# Designing a minibinder for a Thermoflavimicrobium SCP domain

The site on this SCP domain-containing protein from Thermoflavimicrobium poses a mixed chemical problem: a binder must satisfy exposed backbone and two histidines while covering the aromatic and aliphatic side chains around them. Every structure and binding effect here comes from computation, not experiment.

Target sequence: MPKKHDNKEPAAKPKVVKPPNSKHTPPSIKEFEQEVVKLVNIEREKHGLKPLQASSKLSEIARTKSVDMKENGYFSHQSPTYGSPFEMLKEFDVSYQTAGENIAAGQTTAKAVMDSWMNSDGHRKNILSPSYTHMGVGYTKGGAMGTYWTQIFVSY

Starting binder, 92 residues: QERPAFFLWSHEFRDENGRPVGRAFMLRPQPGVDEEEFLRDLREVLREMLENARRRGPIVIELFREFLEDLLDDARDDPEVQELIREFLRQL

The predicted pose of the binder on its target:
């Protein structure tokens, strides 16, 4: 009989030193991230605003931030690895005119995190800003708070 | 770890000159959680975060200090939460 093969052709070697997020995001993570984008644009439509365009690059950065908070056990806009949200955007070659960041921890559904963000003036101000054009959302499970969420908003 | 009995959230944005102009931290118990459960879970989360900060080093310790200071500001009308947060600040 012909052979079988035991080939495990290795995929591209991942960079483990200082890379951003993993490129293998589980579908359930992306589903939560996409639901937040949907809820944001529902809220913006209610207020007569143009929808924000989802950006896979911004979502990758946002997910990297959420994973960073989980892995390093902190809750802050400042990252010990990547610096401020704005330094992180520049490191990932995102050019923008304005930017903002919302973070959250503990909420287990997109609706819960949107309810939290919409119930404070500062977070609502980012979500409902007419000057932003694009957004990304990052979600991860684990860590001390159980979940971590990041929204990144930019205008180009 | 199981999900804690409370939520955290925060925002930050920059003006046209690239400077941060707003930041606020919010800490609220989940609906239906009584105060004893909330304080117990908050203590456990802060203990875990302190241990992680000590393991990660001075930069994360300073981020944890700033986080606790922001939580104190949010909790200005809640003496039991304030005292718990100060307990952790004294350990830094």
């Amino acid at each position: 009989m012909p052979k079988k093969h035991d080939n495990k052709e290795p995929a591209a070697k991942p960079k483990v030193v200082k890379p951003p997020n993993s490129k293998h995001t589980p579908p359930s993570i992306k589903e939560f991230e996409q639901e937040v984008v949907k809820l944001v644009n529902i809220e913006r439509e209610k207020h007569g605003l143009k929808p924000l365009q989802a950006s896979s690059k911004l979502s990758e950065i946002a997910r990297t931030k959420s994973v960073d908070m989980k892995e390093n056990g902190y809750f802050s806009h400042q990252s010990p690895t990547y610096g401020s949200p704005f330094e992180m955007l520049k490191e990932f070659d995102v050019s923008y005119q304005t930017a903002g960041e919302n973070i959250a921890a503990g909420q287990t559904t997109a609706k819960a995190v949107m309810d939290s963000w919409m119930n404070s003036d500062g977070h609502r101000k980012n979500i409902l800003s007419p000057s932003y054009t694009h957004m990304g959302v990052g979600y991860t499970k684990g860590g001390a708070m159980g979940t971590y969420w990041t929204q990144i908003f930019v205008s180009y | 770890q199981e999900r804690p009995a409370f939520f955290l959230w925060s925002h930050e944005f920059r003006d046209e000159n690239g400077r941060p102009v707003g930041r606020a931290f919010m800490l609220r118990p989940q609906p239906g959680v009584d105060e004893e459960e909330f304080l117990r879970d908050l203590r456990e989360v802060l203990r875990e975060m302190l241990e992680n900060a000590r393991r990660r080093g001075p930069i994360v310790i300073e981020l944890f200090r700033e986080f606790l200071e922001d939580l104190l500001d949010d909790a200005r009308d809640d003496p039991e939460v304030q005292e718990l947060i100060r307990e952790f600040l004294r350990q830094l």

The binder's first strand hydrogen-bonds to the backbone of target Ala99, Glu101, Ile103 and Ala105, while its helices meet the target from Asn72 to Pro80. Each step mutates the working design, the best binder so far.

## Step 1

Methionine goes in place of Phe13 in the first strand, and valine in place of Phe67 in the second helix. The original rings touch target Lys125 and Phe75, respectively. For this pair, the model expects binding to fall sharply, so neither is kept.

Binder Met13 adds target Asn126, but Val67 trades target Phe75 for Ser76, and other helix contacts with target Tyr74 and Pro80 disappear. The smaller valine may unseat the helices.

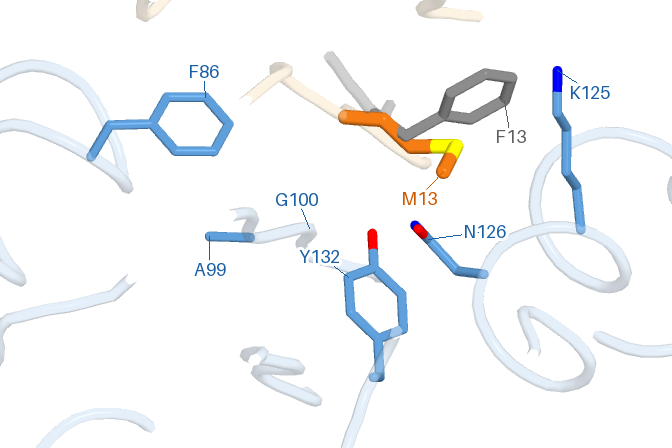
Methionine in place of Phe13 near target Lys125 and Asn126, with the old side chain gray, the new orange and target residues blue. Throughout, dashed lines are the polar contacts of just the one model drawn; the text follows the consensus of the predictions, so the two can differ.

## Step 2

The first strand takes histidine in place of Ser10, which hydrogen-bonds to target His77, and glutamate in place of Arg14, which touches target Phe86. With these mutations, the complex is predicted to form about as readily, and the working design stands.

Both new residues preserve those contacts, and binder Glu14 adds a hydrogen bond to target Tyr96. Histidine apparently fills serine's polar role.

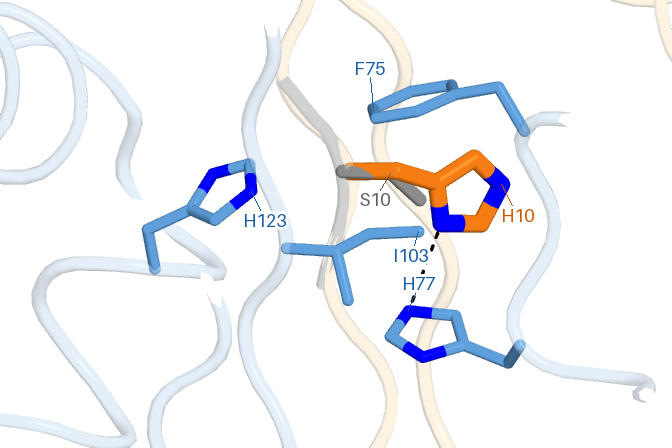
Histidine in place of Ser10, with target Phe75, His77, Ile103 and His123.

## Step 3

Consider asparagine in place of Phe6 and alanine in place of Phe13, removing first-strand rings that meet target Met145 and Lys125. The pair badly hurts predicted binding and is dropped.

The binder shifts: its Asn6 meets target Gln107, its Ala13 meets target Gly100, and its Pro4 and Phe7 lose contacts. Lost hydrophobic cover over target Met145 is a plausible cause, though either mutation could contribute.

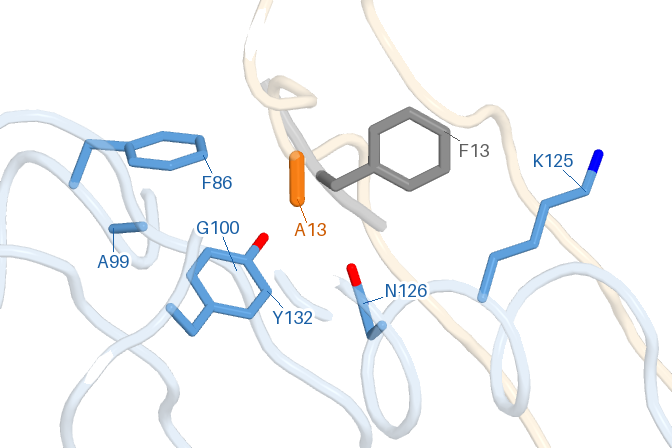
Alanine in place of Phe13, with target Gly100, Lys125 and Asn126.

## Step 4

The helices take glutamine in place of Arg56, which hydrogen-bonds to target Asn72, and phenylalanine in place of Leu63, which lies against target Tyr74, Gln78 and Pro80. The model expects binding to fall, so both are discarded.

Binder Gln56 bonds to the backbone of target Asn72. Binder Phe63 gains target Ser79, but both it and binder Met49 lose target Tyr74. The ring may fit this loop less well than leucine.

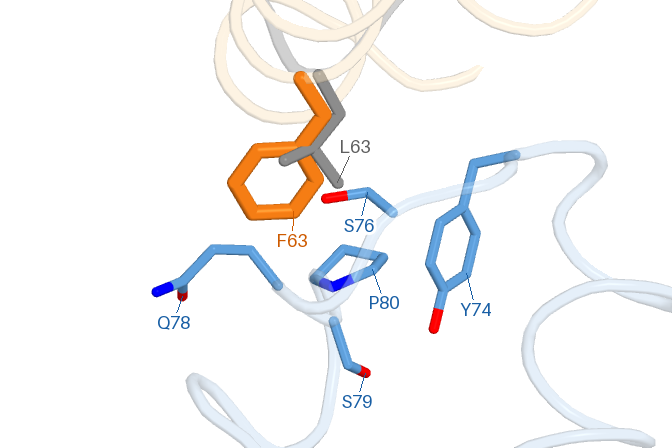
Phenylalanine in place of Leu63, with target Tyr74, Gln78, Ser79 and Pro80.

## Step 5

Isoleucine goes in place of both Leu8, which touches target Phe75, Ala105 and Met145, and second-strand Arg23, which touches target His77. The complex is predicted to form less readily, and neither mutation stays.

Binder Ile8 keeps its backbone bond to target Ala105 but loses the packing there and a bond to target Gln107. Binder Ile23 finds no lasting partner. Earlier branching at 8 or shorter reach at 23 could be responsible.

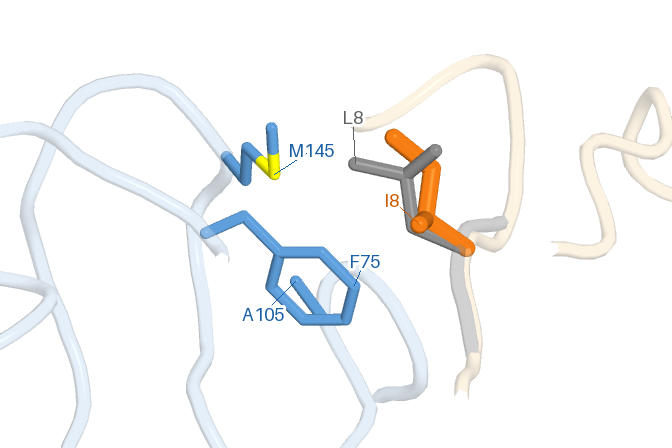
Isoleucine in place of Leu8, with target Phe75, Ala105 and Met145.

## Step 6

Take valine in place of Ser10 and histidine in place of Glu12. Both originals contact target His77, and the glutamate also meets target Phe86 and Glu101. This hurts modelled binding and is set aside.

Binder Val10 has no hydroxyl to bond with target His77, while binder His12 loses target Phe86 and the backbone pairing with Glu101. Both losses probably loosen the strand.

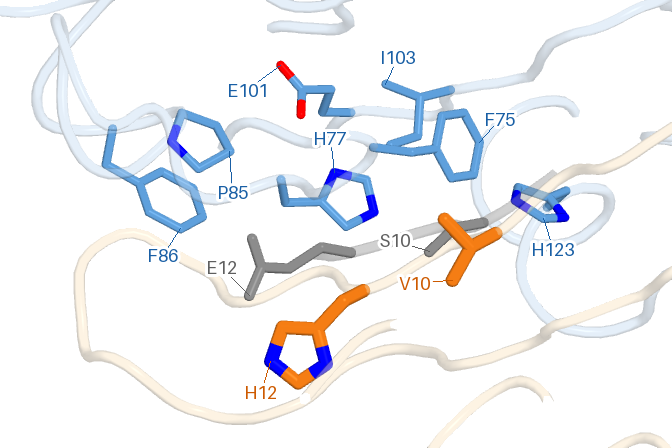
Valine in place of Ser10 and histidine in place of Glu12, with target His77, Phe86 and Glu101.

## Step 7

Leucine goes in place of Phe13, beside target Lys125, and alanine in place of second-helix Ile59, beside target Pro80. The model expects binding to hold roughly level, so the working design is unchanged.

Binder Leu13 touches target Asn126 instead, and Ala59 makes no consistent contact. Neither original side chain appears essential, which hints that the mutations at 67 and 6 matter in steps 1 and 3.

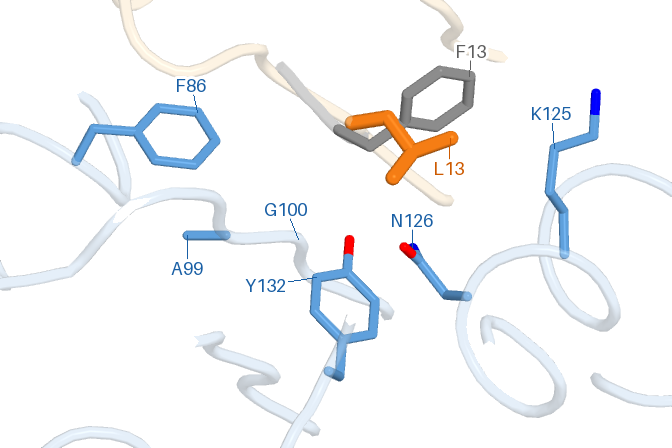
Leucine in place of Phe13, with target Lys125 and Asn126.

## Step 8

The binder takes histidine in place of terminal Gln1, which grazes target Gly143, and valine in place of first-helix Glu48, which rests on target Ala144. The complex is expected to form about as readily, and neither is adopted.

Binder His1 has no stable partner, and Val48 only brushes target Ala144. These contacts seem peripheral.

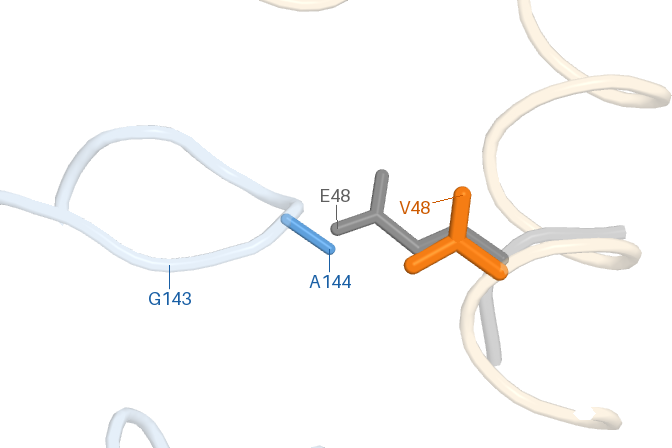
Valine in place of Glu48, with target Gly143 and Ala144.

## Step 9

Now consider arginine in place of Glu12, against target His77 and Phe86, and glutamate in place of Leu63, against target Tyr74, Gln78 and Pro80. Predicted binding suffers greatly, and the pair is rejected.

Binder Arg12 retains the old contacts. Binder Glu63 hydrogen-bonds to target Ser76 but leaves Tyr74 and Pro80, which also lose binder Met49 and Ile59. A charge probably suits this nonpolar patch poorly, though the charge reversal at 12 may also count.

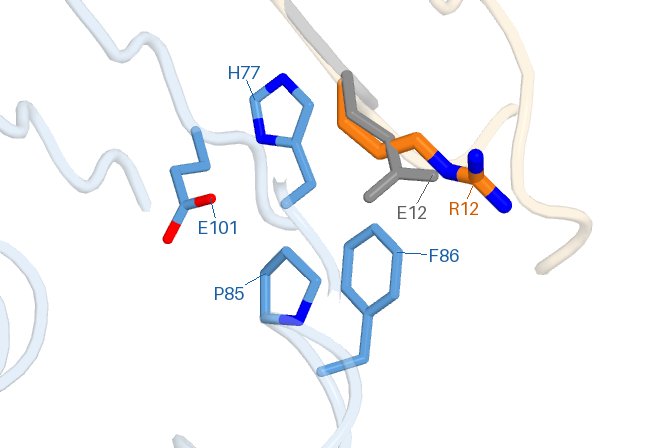
Arginine in place of Glu12, with target His77, Phe86 and Glu101.

## Step 10

Tyrosine goes in place of Ser10, the partner of target His77, and leucine in place of His11, which lies on target Gly122 and His123. The model expects binding to fall, and the working design stays.

Binder Tyr10 reaches target Ser76 and Leu11 keeps the old packing, but both positions lose hydrogen bonds to target His77. Tyrosine may be too long to replace serine's bond.

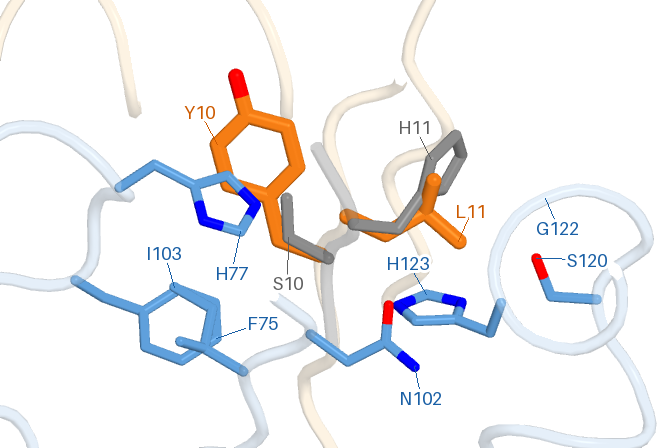
Tyrosine in place of Ser10 and leucine in place of His11, with target Phe75, His77 and His123.

## Step 11

Leucine in place of His11, over target Gly122 and His123, now accompanies glutamine in place of second-strand Met26, which skims target Ser120. The complex is predicted to form about as readily, and neither is retained.

Binder Leu11 keeps its packing and backbone bonds, while Gln26 has no persistent contact. Leucine seems tolerated, making tyrosine the likelier cause in step 10.

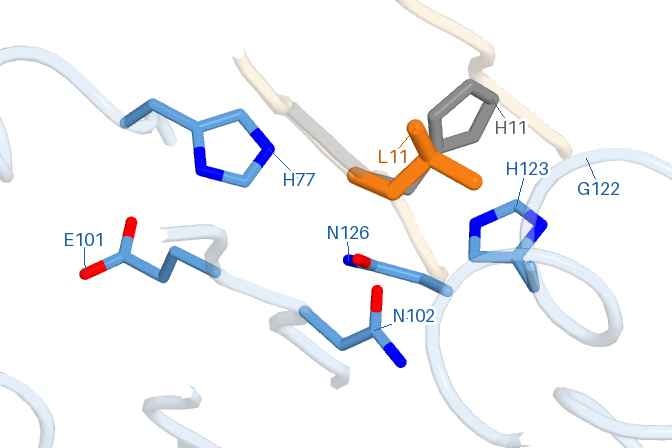
Leucine in place of His11, with target His77, Gly122 and His123.

## Step 12

Take glutamine in place of Phe7, which covers target Gly106 and Gln107, and asparagine in place of Leu63, which meets target Tyr74, Gln78 and Pro80. This hurts computed binding and is not carried forward.

Binder Gln7 hydrogen-bonds to target Ser116, and Asn63 to the backbone of target Gln78. The new bonds apparently do not repay the lost nonpolar packing.

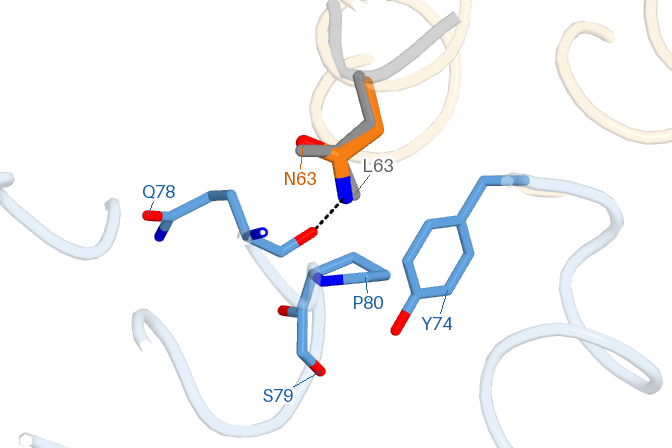
Asparagine in place of Leu63 near target Tyr74, Gln78 and Pro80, with the old binder overlaid on the new pose.

## Step 13

Tyrosine goes in place of Ser10, bonded to target His77, and asparagine in place of first-helix Met49, which touches target Tyr74. The model expects binding to fall steeply, so both are dropped.

The binder cannot be placed reliably, leaving no contacts to explain the result.

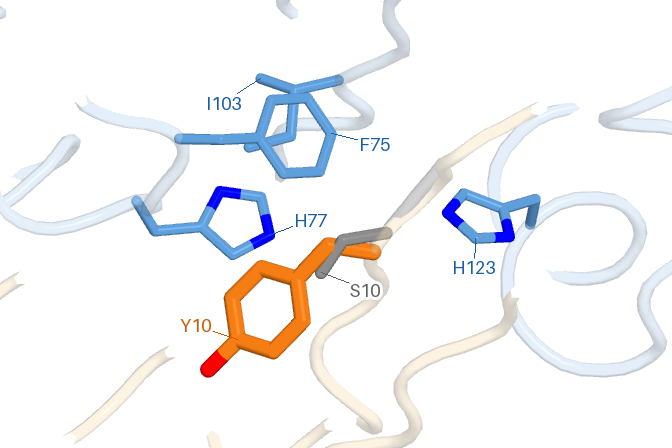
Tyrosine in place of Ser10, with target Phe75, His77, Ile103 and His123.

## Step 14

Tyrosine goes in place of both His11, which lies on target Gly122 and His123, and Arg14, which touches target Phe86 and pairs with Ala99. The complex is predicted to form more readily, and this becomes the working design.

Binder Tyr11 keeps the histidine's contacts, while Tyr14 settles against target Pro85, Ala99 and Gly100. A flat ring may cover these compact residues well, although neither mutation is tested alone.

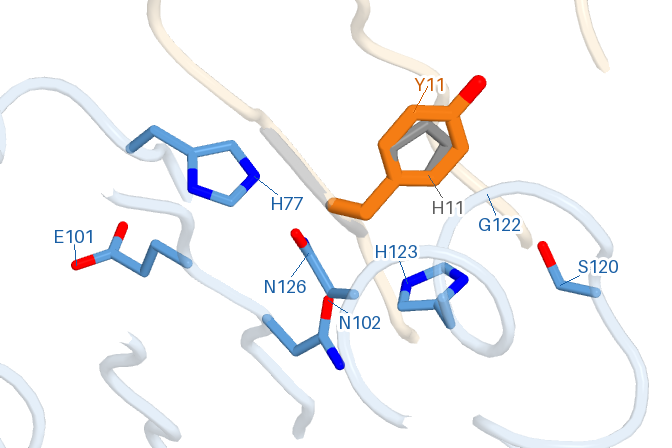
Tyrosine in place of His11, with target His77, Gly122 and His123.

## Step 15

Consider methionine in place of Trp9 and histidine in place of second-helix Val60. The tryptophan touches target Ala104, Ser116, Trp117 and His123 and bonds to the Ser116 backbone, while the valine touches target Pro80. The pair helps predicted binding and is kept.

Binder Met9 gives up that bond and target Ala104, and His60 stays on target Pro80. Binder Phe7 gains target Ser116, and binder Met26 gains target Ser120 and His123. Flexible methionine may let these neighbours approach, but histidine could share the credit.

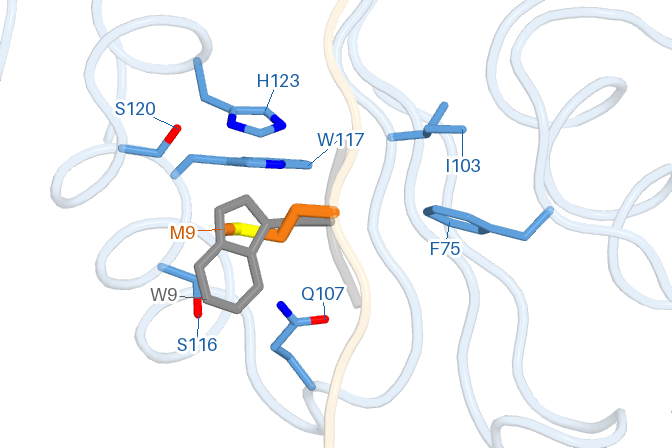
Methionine in place of Trp9, with target Ser116, Trp117, Ser120 and His123.

## What this target wants

The best design carries methionine in place of Trp9, tyrosine in place of both His11 and Arg14, and histidine in place of Val60. It is predicted to bind better than the start, with a confidently modelled interface.

Final sequence: QERPAFFLMSYEFYDENGRPVGRAFMLRPQPGVDEEEFLRDLREVLREMLENARRRGPIHIELFREFLEDLLDDARDDPEVQELIREFLRQL

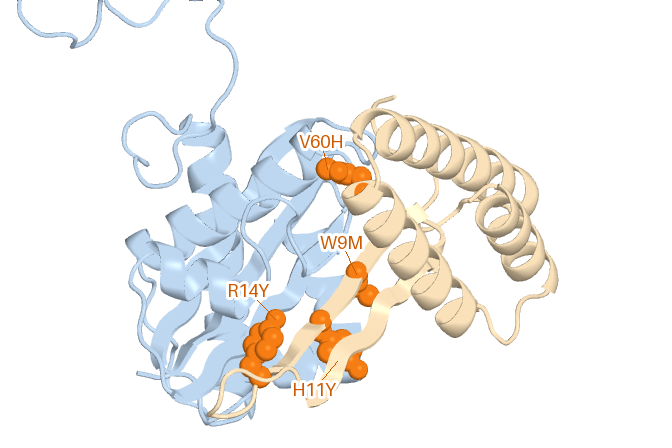
The final complex, with the target pale blue, the binder pale orange and the mutated side chains as orange spheres.

The predictions favor a binder strand, positions 8 to 14, that pairs with the target backbone from Ala99 to Ala105. They favor binder Phe6 and Leu8 over target Met145, and a side chain at 10 that hydrogen-bonds to target His77, as serine and histidine do. The best combination has flexible methionine at 9 and tyrosines at 11 and 14, and retains glutamate at 12. Position 13 accepts phenylalanine or leucine.

On the second helix, they favor binder Leu63 against target Pro80, with histidine alongside at 60, and binder Phe67 against target Phe75. They disfavor valine or tyrosine at 10, polar or aromatic replacements at 63, and smaller residues for the rings at 6, 7 and 67. Because every mutation comes paired with another, each single-position preference remains an inference.